Fitting a nanobody to ribosomal protein uL24

Near the start of the target's chain sits a glutamate, its negative charge surrounded by arginine and tyrosine side chains from the starting nanobody. The target is the large ribosomal subunit protein uL24 from Gammaproteobacteria. Every structure and binding effect described here is a computer prediction, not a measurement.

Target sequence: MRKIRQEDQVIVIAGRDKGKRGEVVRVLDDDRLVVAGVNLVKKHQRANPQANQQGGILEREAPIHVSNVAIYNEESDRPDRVGIRVEDGRRVRYFKSDGSLVDGE

Starting nanobody: DVQLVESGGGLVHPGGSLRLSCAASGRSISRYTVGWFRQAPGKDREFVAAIIRSDGSTYYADSVQGRFTISRDNDKNSVYLQMNSLKPEDTAVYYCAATLLSGRALLEEDYDYWGRGTQVTVSS

Folding the sequences together gives this model.
């Protein structure tokens, strides 16, 4: 079970975007994440007439390494850590600071 | 995860209108940028329209600008594509898609959640 998942609220804890929060858009296989609004870079997009797609310069979230983020506990308004425990025969994620469920109810 | 189900496709004569619906379940549609894509036989899937999560801005492919309108109804957890002045060239399977990206999401690769598609056929 991954500790950081798609749609989690995270905060950047290192690098140029330190302190920014965002939702995880995608989890990549190499311990990298795409986080909405974080690590924006300019990307040149080629035109694709077959898909009726114009080219140009676009801003896109580039991947960041999972070690540069922490789960964000919105209730306590702070970075947190993820634990995994068994509840009712199922593995669930919880915030280590207060034991509440990451996925909510 | 959000699940997306398209409806409203069908057969229509040139110059006619259709409204496609994209119903979301599992999550609120308001959390996502939602786009419509279409794929005609023998062609790549192409961008049609999007409505951006952050500010509700709308974007359209040049080929549909002025004829198609994307809208969102959060109370019905749905996004709509109103298609007017339909042409035979609009014949395709239409797909609804969603992403958490906050910016302009105009590319197929920007979207992580996809519906199964609804057929639109414009024929005399």
């Amino acid at each position: 079970m991954r500790k950081i998942r798609q749609e989690d609220q995270v905060i950047v804890i290192a690098g140029r975007d330190k302190g920014k929060r965002g939702e995880v858009v995608r989890v990549l296989d190499d311990d990298r994440l795409v986080v909405a609004g974080v690590n924006l870079v300019k990307k040149h997009q080629r035109a694709n007439p077959q898909a009726n797609q114009q080219g140009g310069i676009l801003e896109r979230e580039a991947p960041i390494h999972v070690s540069n983020v922490a789960i964000y506990n919105e209730e306590s308004d702070r970075p947190d850590r993820v634990g995994i425990r068994v509840e009712d025969g199922r593995r669930v994620r919880y915030f280590k600071s207060d034991g509440s469920l990451v996925d909510g109810e | 995860d959000v699940q997306l189900v398209e409806s409203g496709g069908g057969l229509v004569h040139p110059g006619g209108s259709l409204r496609l619906s994209c119903a979301a379940s599992g999550r609120s549609i308001s959390r996502y940028t939602v786009g419509w894509f279409r794929q005609a036989p023998g062609k790549d899937r192409e961008f049609v329209a999007a409505i951006i999560r952050s500010d509700g801005s709308t974007y359209y492919a040049d080929s549909v600008q002025g004829r198609f309108t994307i809208s969102r109804d959060n109370d019905k957890n749905s996004v709509y594509l109103q298609m007017n002045s339909l042409k035979p060239e609009d014949t395709a399977v239409y797909y609804c898609a969603a992403t958490l990206l906050s910016g302009r999401a105009l590319l197929e690769e920007d979207y992580d959640y996809w519906g199964r598609g609804t057929q639109v056929t414009v024929s005399s």

Residues are numbered sequentially along each chain, not by an antibody scheme. That glutamate is the target's Glu7. The nanobody reaches it and the neighbouring strands mainly through its three binding loops, CDR1, CDR2 and CDR3. Each candidate edits the working design, meaning the best nanobody so far, and is compared with it.

1. Q: Leu101, in the binder's CDR3, rests against the target's Val25 and Glu61. Does Leu101→Asn strengthen the binder's hold? A: No, predicted binding gets far weaker, and the edit is dropped. The complex has no reliable modelled arrangement. A small polar amide is probably a poor replacement for leucine against valine's hydrocarbon surface.

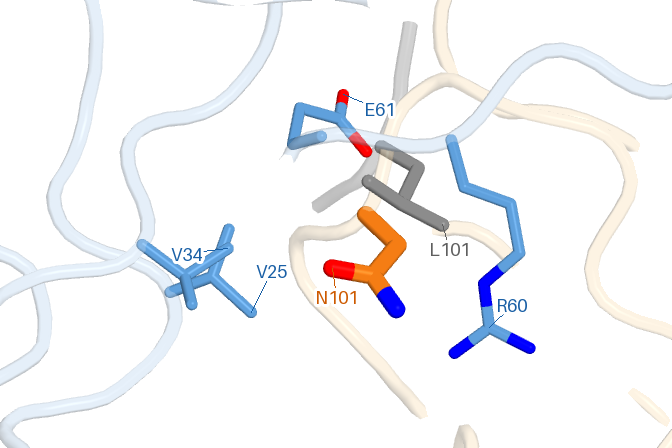
Leu101→Asn beside Val25, Val34, Arg60 and Glu61, with the old side chain gray, the new one orange and target residues blue. Each close-up shows one of several predicted models, with close polar atoms joined by dashes; the text goes by what most predictions agree on, which may be fewer bonds.

2. Q: The binder's Tyr32, in CDR1, hydrogen-bonds to the target's Glu7. Is Tyr32→His a downgrade from the working design? A: Yes, a predicted downgrade, so tyrosine stays. The nanobody's placement becomes uncertain. Histidine can donate a hydrogen bond, but it is shorter and may not reach the carboxylate.

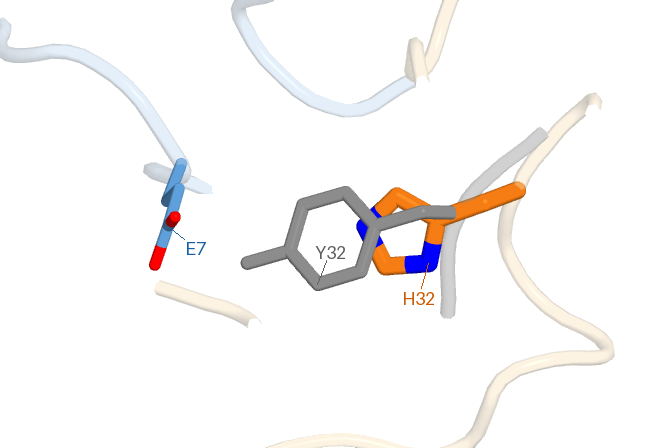
Tyr32→His near the target's Glu7.

3. Q: Also in CDR1, Arg27 lies against the target's Glu7 and forms a salt bridge with it. Does Arg27→Tyr hurt or help? A: It hurts predicted binding badly and is discarded. No trustworthy complex emerges. Tyrosine offers bulk and a hydroxyl, but probably cannot make up for the missing positive charge.

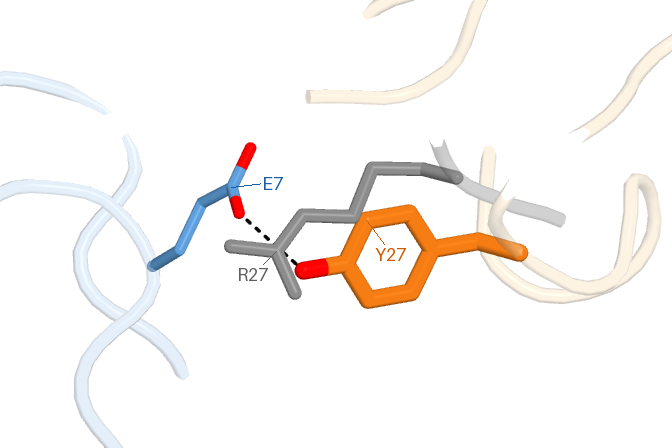
Arg27→Tyr near the target's Glu7.

4. Q: Is there any binding benefit from Arg27→His, another replacement for the arginine paired with the target's Glu7? A: None. It is a large predicted liability, and arginine remains. Again the binding geometry is unresolved. Histidine is shorter and mostly uncharged at neutral pH, so both substitutions suggest a need for a long, positive side chain.

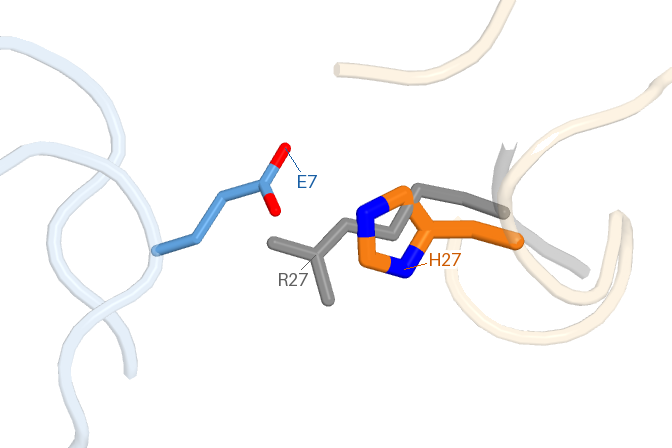
Arg27→His alongside the target's Glu7.

5. Q: The binder's Arg53, in CDR2, forms a salt bridge with the target's Glu23. Its Asp112, in CDR3, leans on and pairs with the target's Arg26. Do Arg53→Ile and Asp112→Asn together damage binding? A: They don't; predicted binding is about the same, and neither is adopted. Ile53 finds no lasting partner, while Asn112 only grazes the target's Gln6 and Val25. The nanobody shifts: its Arg27 trades Glu7 for Glu23, its Tyr113 gains a hydrogen bond to Glu23, its Arg31 lets go of Glu23, and its Tyr32 loses the bond to Glu7. The new pairings may offset the losses.

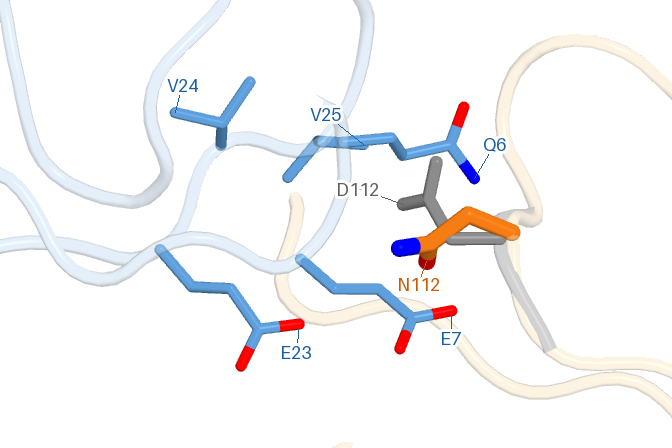
Asp112→Asn with the target's Gln6, Glu7, Glu23, Val24 and Val25, the old binder overlaid on the new pose.

6. Q: Tyr113, in the binder's CDR3, hydrogen-bonds to the target's Gln6 and Glu7. Does Tyr113→Phe leave binding unchanged? A: No, predicted binding goes down, and the edit is set aside. The complex cannot be modelled with confidence. Phenylalanine keeps the ring but lacks the hydroxyl, which is probably what suits this polar patch.

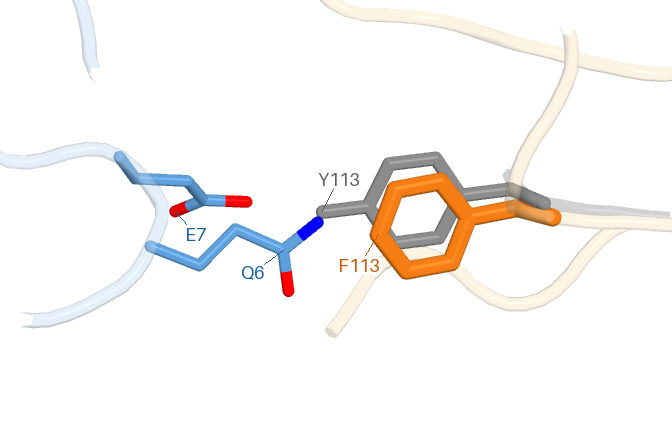
Tyr113→Phe beside the target's Gln6 and Glu7.

7. Q: Back at the leucine touching the target's Val25 and Glu61, does Leu101→Phe tighten the binder's grip? A: Yes, it strengthens predicted binding and enters the working design. The ring lies against the target's Val25, Arg26, Val34 and Arg60. Elsewhere, the binder's Tyr32 settles against Glu7, and its Asp112 gains a hydrogen bond to Gln6 while no longer leaning on Arg26. A broad, nonpolar ring probably covers the valines and the arginines' hydrocarbon stems better than leucine does.

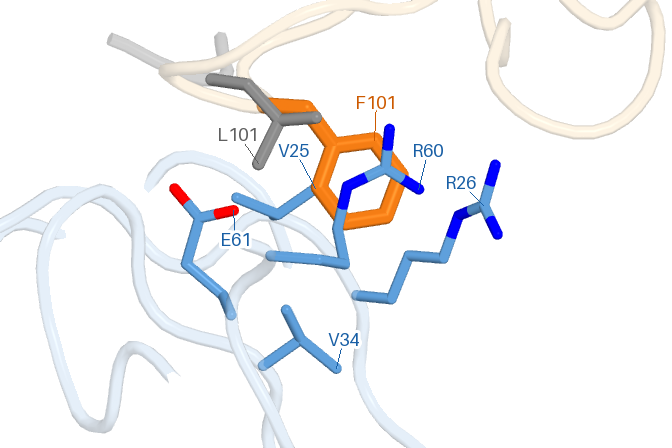
Leu101→Phe among the target's Val25, Arg26, Val34, Arg60 and Glu61.

8. Q: The binder's Tyr32 now both touches and hydrogen-bonds to the target's Glu7, while Phe101 covers the patch around Val25. Is combining Tyr32→Phe with Phe101→Leu a step down? A: Yes, a steep predicted one, so both are rejected. Phe32 makes no consistent contact, and Leu101 reaches only Val25. The binder's Arg31 and Leu100 lose their hold on Glu7, and its Arg53 loses Glu23, although its Asp1 backbone picks up Glu7 and its Arg27 picks up Glu23. Reversing the previous gain probably costs something, but this pair cannot show each edit's share.

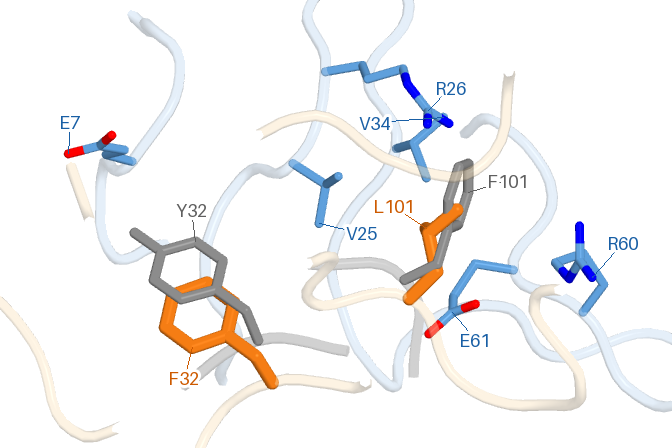
Phe101→Leu and Tyr32→Phe with the target's Glu7, Val25, Arg26, Val34, Arg60 and Glu61.

9. Q: Arg104, in the binder's CDR3, has a backbone hydrogen bond with the target's Arg60. Does Arg104→Thr help or hurt? A: Neither, by prediction, so arginine stays. Thr104 keeps that bond, touches the target's Leu58 and bonds backbone to backbone with Glu59. The binder's Gly103 gains a backbone bond to Glu61 as its Ser102 loses a hydrogen bond there. This position may tolerate change because its link to Arg60 runs through the backbone.

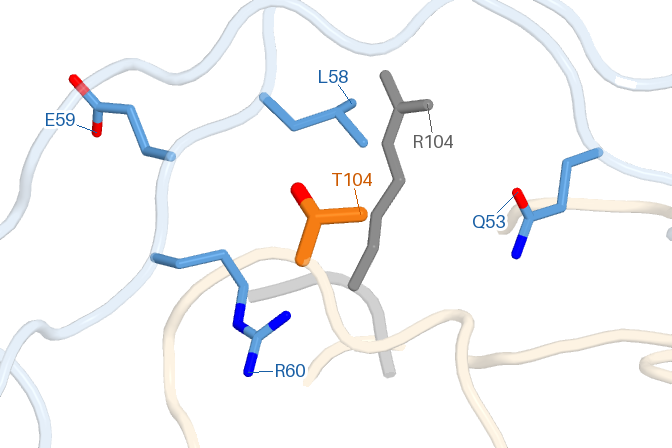
Arg104→Thr beside the target's Gln53, Leu58, Glu59 and Arg60.

10. Q: The binder's Gly56, in CDR2, has no regular target contact. Its Ser102, in CDR3, hydrogen-bonds to the target's Glu61 through both side chain and backbone. Is anything gained from Gly56→Asp with Ser102→Leu? A: Yes, a predicted benefit, and both are carried forward. Asp56 has no regular contact either, while Leu102 keeps the backbone bond and nestles against the target's Ala36 and Gly37. The binder's Glu109 gains a salt bridge to Lys43, and its Asp112 leans on Arg26 again, giving up Gln6. The added nonpolar contact is a plausible explanation, but neither edit is tested alone.

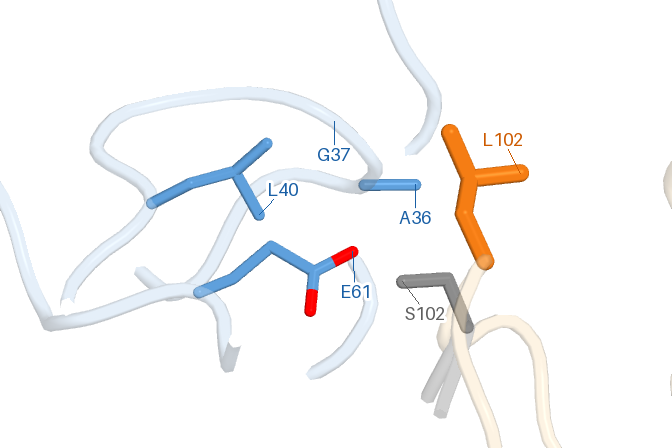
Ser102→Leu near the target's Ala36, Gly37, Leu40 and Glu61.

11. Q: In the working design, Phe101 touches the target's Val25, Arg26, Val34, Arg60 and Glu61. Does Phe101→Glu damage binding? A: It does; predicted binding suffers severely, and phenylalanine stays. No dependable arrangement is found. Despite the nearby arginines, a carboxylate would face valines and the like-charged Glu61. As with asparagine, the likely problem is a polar group on a surface that prefers hydrocarbon.

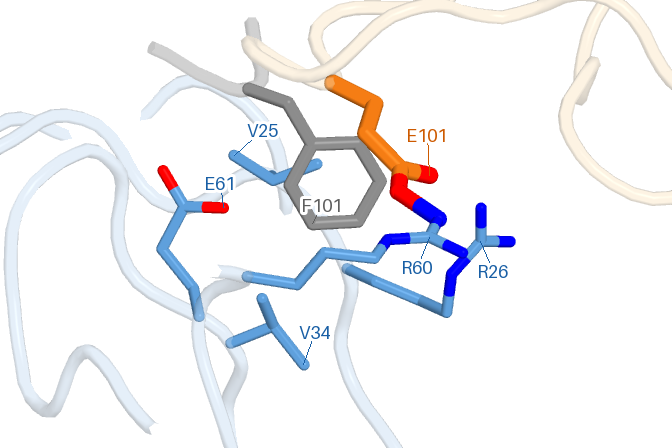
Phe101→Glu among the target's Val25, Arg26, Val34, Arg60 and Glu61.

12. Q: The binder's Tyr32 still rests on and hydrogen-bonds to the target's Glu7. Does Tyr32→Phe, on its own, leave binding unchanged? A: No, predicted binding falls sharply, and the edit is discarded. Phe32 has no persistent contact. The binder's Arg31 gains a salt bridge to Glu23, but its Glu109 loses Lys43 and its negative Asp1 comes close to Glu7. Together with the histidine result, this suggests that the hydroxyl matters, at the reach tyrosine provides.

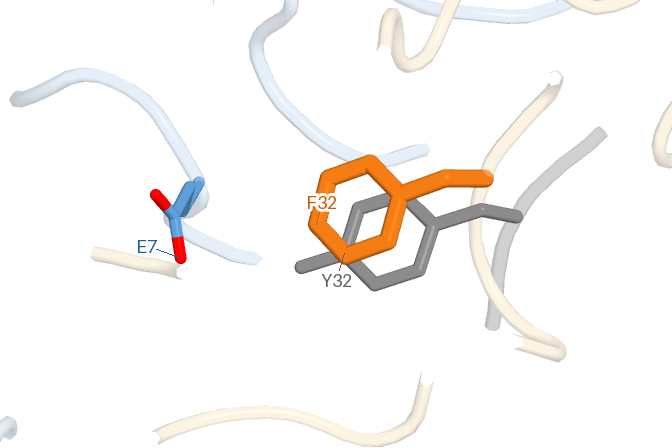
Tyr32→Phe next to the target's Glu7.

13. Q: In the binder's CDR3, Ala105 brushes the target's Arg60, and Tyr113 hydrogen-bonds to Gln6 and Glu7. Do Ala105→Gly and Tyr113→Leu strengthen the hold? A: No, predicted binding is much weaker, and neither is kept. The nanobody has no well-defined placement. Leucine, like phenylalanine earlier, cannot supply the tyrosine's hydrogen bonds, and glycine may loosen the loop. Their effects cannot be separated here.

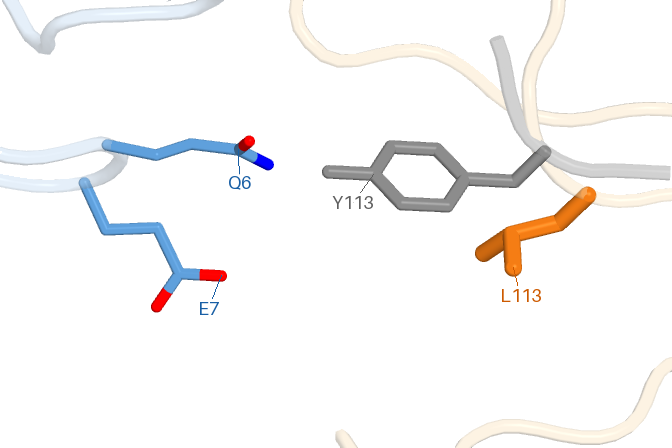
Tyr113→Leu beside the target's Gln6 and Glu7.

14. Q: The binder's Arg27 lies against the target's Glu7 in a salt bridge, while Gly103, in CDR3, just skims Arg60. Should Arg27→Leu with Gly103→Asn count as a downgrade? A: Yes, a large predicted downgrade, and both are dropped. The modelled complex is too uncertain to read. Losing the charge at position 27 fits the earlier results there, so this says little about Asn103 itself.

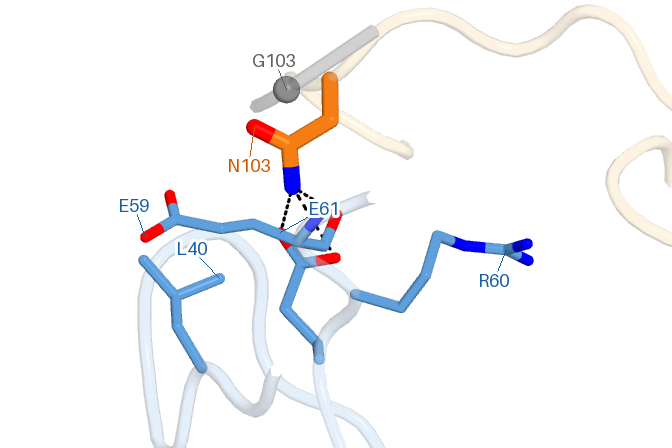
Gly103→Asn near the target's Leu40, Glu59, Arg60 and Glu61.

15. Q: The binder's Gly103 lightly touches the target's Arg60, and Asp110, also in CDR3, forms a salt bridge with that arginine. Do Gly103→Asn and Asp110→Gly hurt or help? A: They hurt predicted binding greatly and go no further. No convincing arrangement appears. Removing Arg60's acidic partner could be responsible, as could crowding from asparagine, but neither edit is isolated.

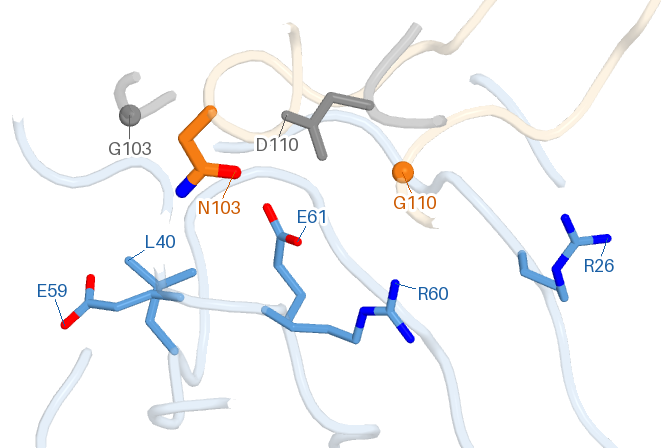
Gly103→Asn and Asp110→Gly with the target's Arg26, Leu40, Glu59, Arg60 and Glu61.

16. Q: The binder's Asp112 presses against the target's Arg26 and pairs with its charge. Does Asp112→Gln bring any benefit? A: None. It is a predicted liability, so aspartate remains. Gln112 only brushes the target's Gln6, Val25 and Arg26, and the binder's Glu109 loses its bridge to Lys43. The negative charge probably helps in this pose. Asparagine here came at no net cost, but alongside another edit and a shifted nanobody.

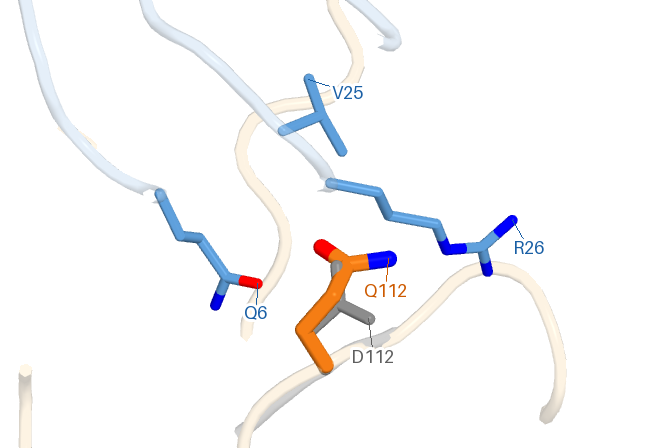
Asp112→Gln near the target's Gln6, Val25 and Arg26.

17. Q: The binder's Gly103 still makes only glancing contact with the target's Arg60. Does Gly103→Ser harm binding? A: It doesn't; predicted binding improves, and serine joins the working design. Ser103 hydrogen-bonds to the target's Arg60 and Glu61, with a backbone bond to Glu61 as well, although the binder's Glu109 loses Lys43. A small hydroxyl that can both donate and accept hydrogen bonds seems well suited to these oppositely charged neighbours.

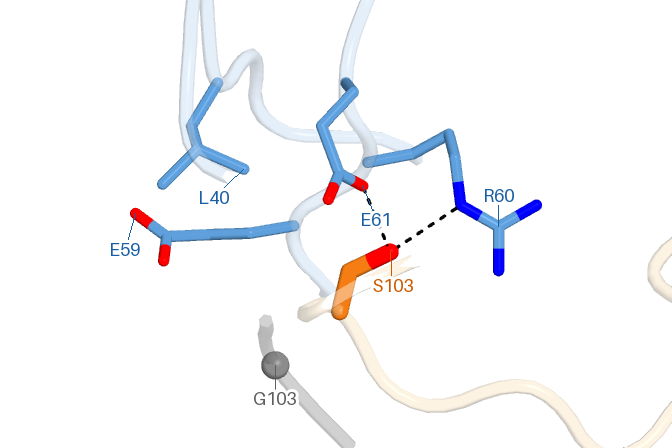
Gly103→Ser beside the target's Leu40, Glu59, Arg60 and Glu61.

18. Q: Leu100, in the binder's CDR3, sits against the target's Glu7 and Val25. Does Leu100→Phe leave binding where it was? A: No, predicted binding drops steeply, and leucine stays. The complex no longer takes a reliable shape. There are no new contacts to explain why, though the ring may be too bulky for this spot.

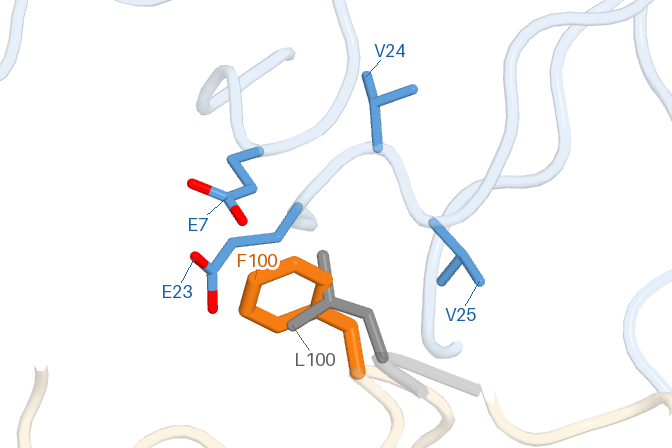
Leu100→Phe among the target's Glu7, Glu23, Val24 and Val25.

The best design overall is candidate 17, carrying Gly56→Asp, Leu101→Phe, Ser102→Leu and Gly103→Ser. It is predicted to bind far better than the starting nanobody, although confidence in its modelled interface is only moderate.

Final nanobody: DVQLVESGGGLVHPGGSLRLSCAASGRSISRYTVGWFRQAPGKDREFVAAIIRSDDSTYYADSVQGRFTISRDNDKNSVYLQMNSLKPEDTAVYYCAATLFLSRALLEEDYDYWGRGTQVTVSS

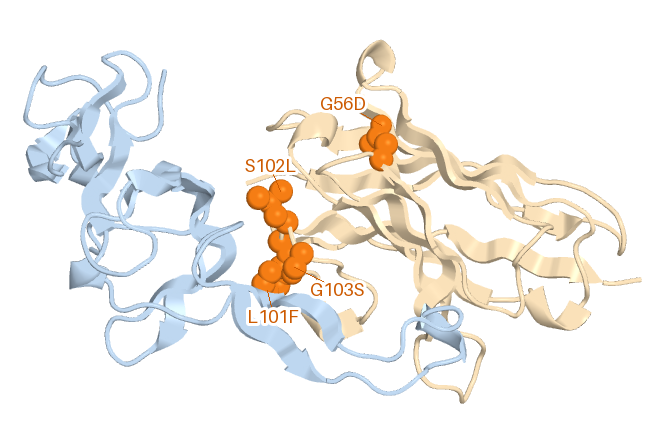
The whole final complex, with the target pale blue, the binder pale orange and side chains that differ from the start as orange spheres.

So what does this target want from a binder? Around its Glu7, the predictions favor positive charge and well-placed hydroxyls: the binder's Arg27, Tyr32 and Tyr113, the last also reaching Gln6. The binder's Arg31 pairs with Glu7 too, and its Arg53 with Glu23, though neither is tested alone.

Over the target's Val25 and Val34, the predictions favor nonpolar side chains of the right size, with leucine at binder position 100 and phenylalanine at 101. Next along the loop, Leu102 covers the target's Ala36 and Gly37, though it shares any credit with Asp56, and a small polar serine at 103 links Arg60 and Glu61. Position 104 accepts arginine or threonine. Facing the target's Arg26 and Arg60, the modelled interface uses acids, Asp112 and Asp110, with more direct support for Asp112.

The predictions argue against removing the charge at binder position 27, replacing either tyrosine at Glu7, putting polar or acidic groups at 101, or enlarging Leu100 to phenylalanine.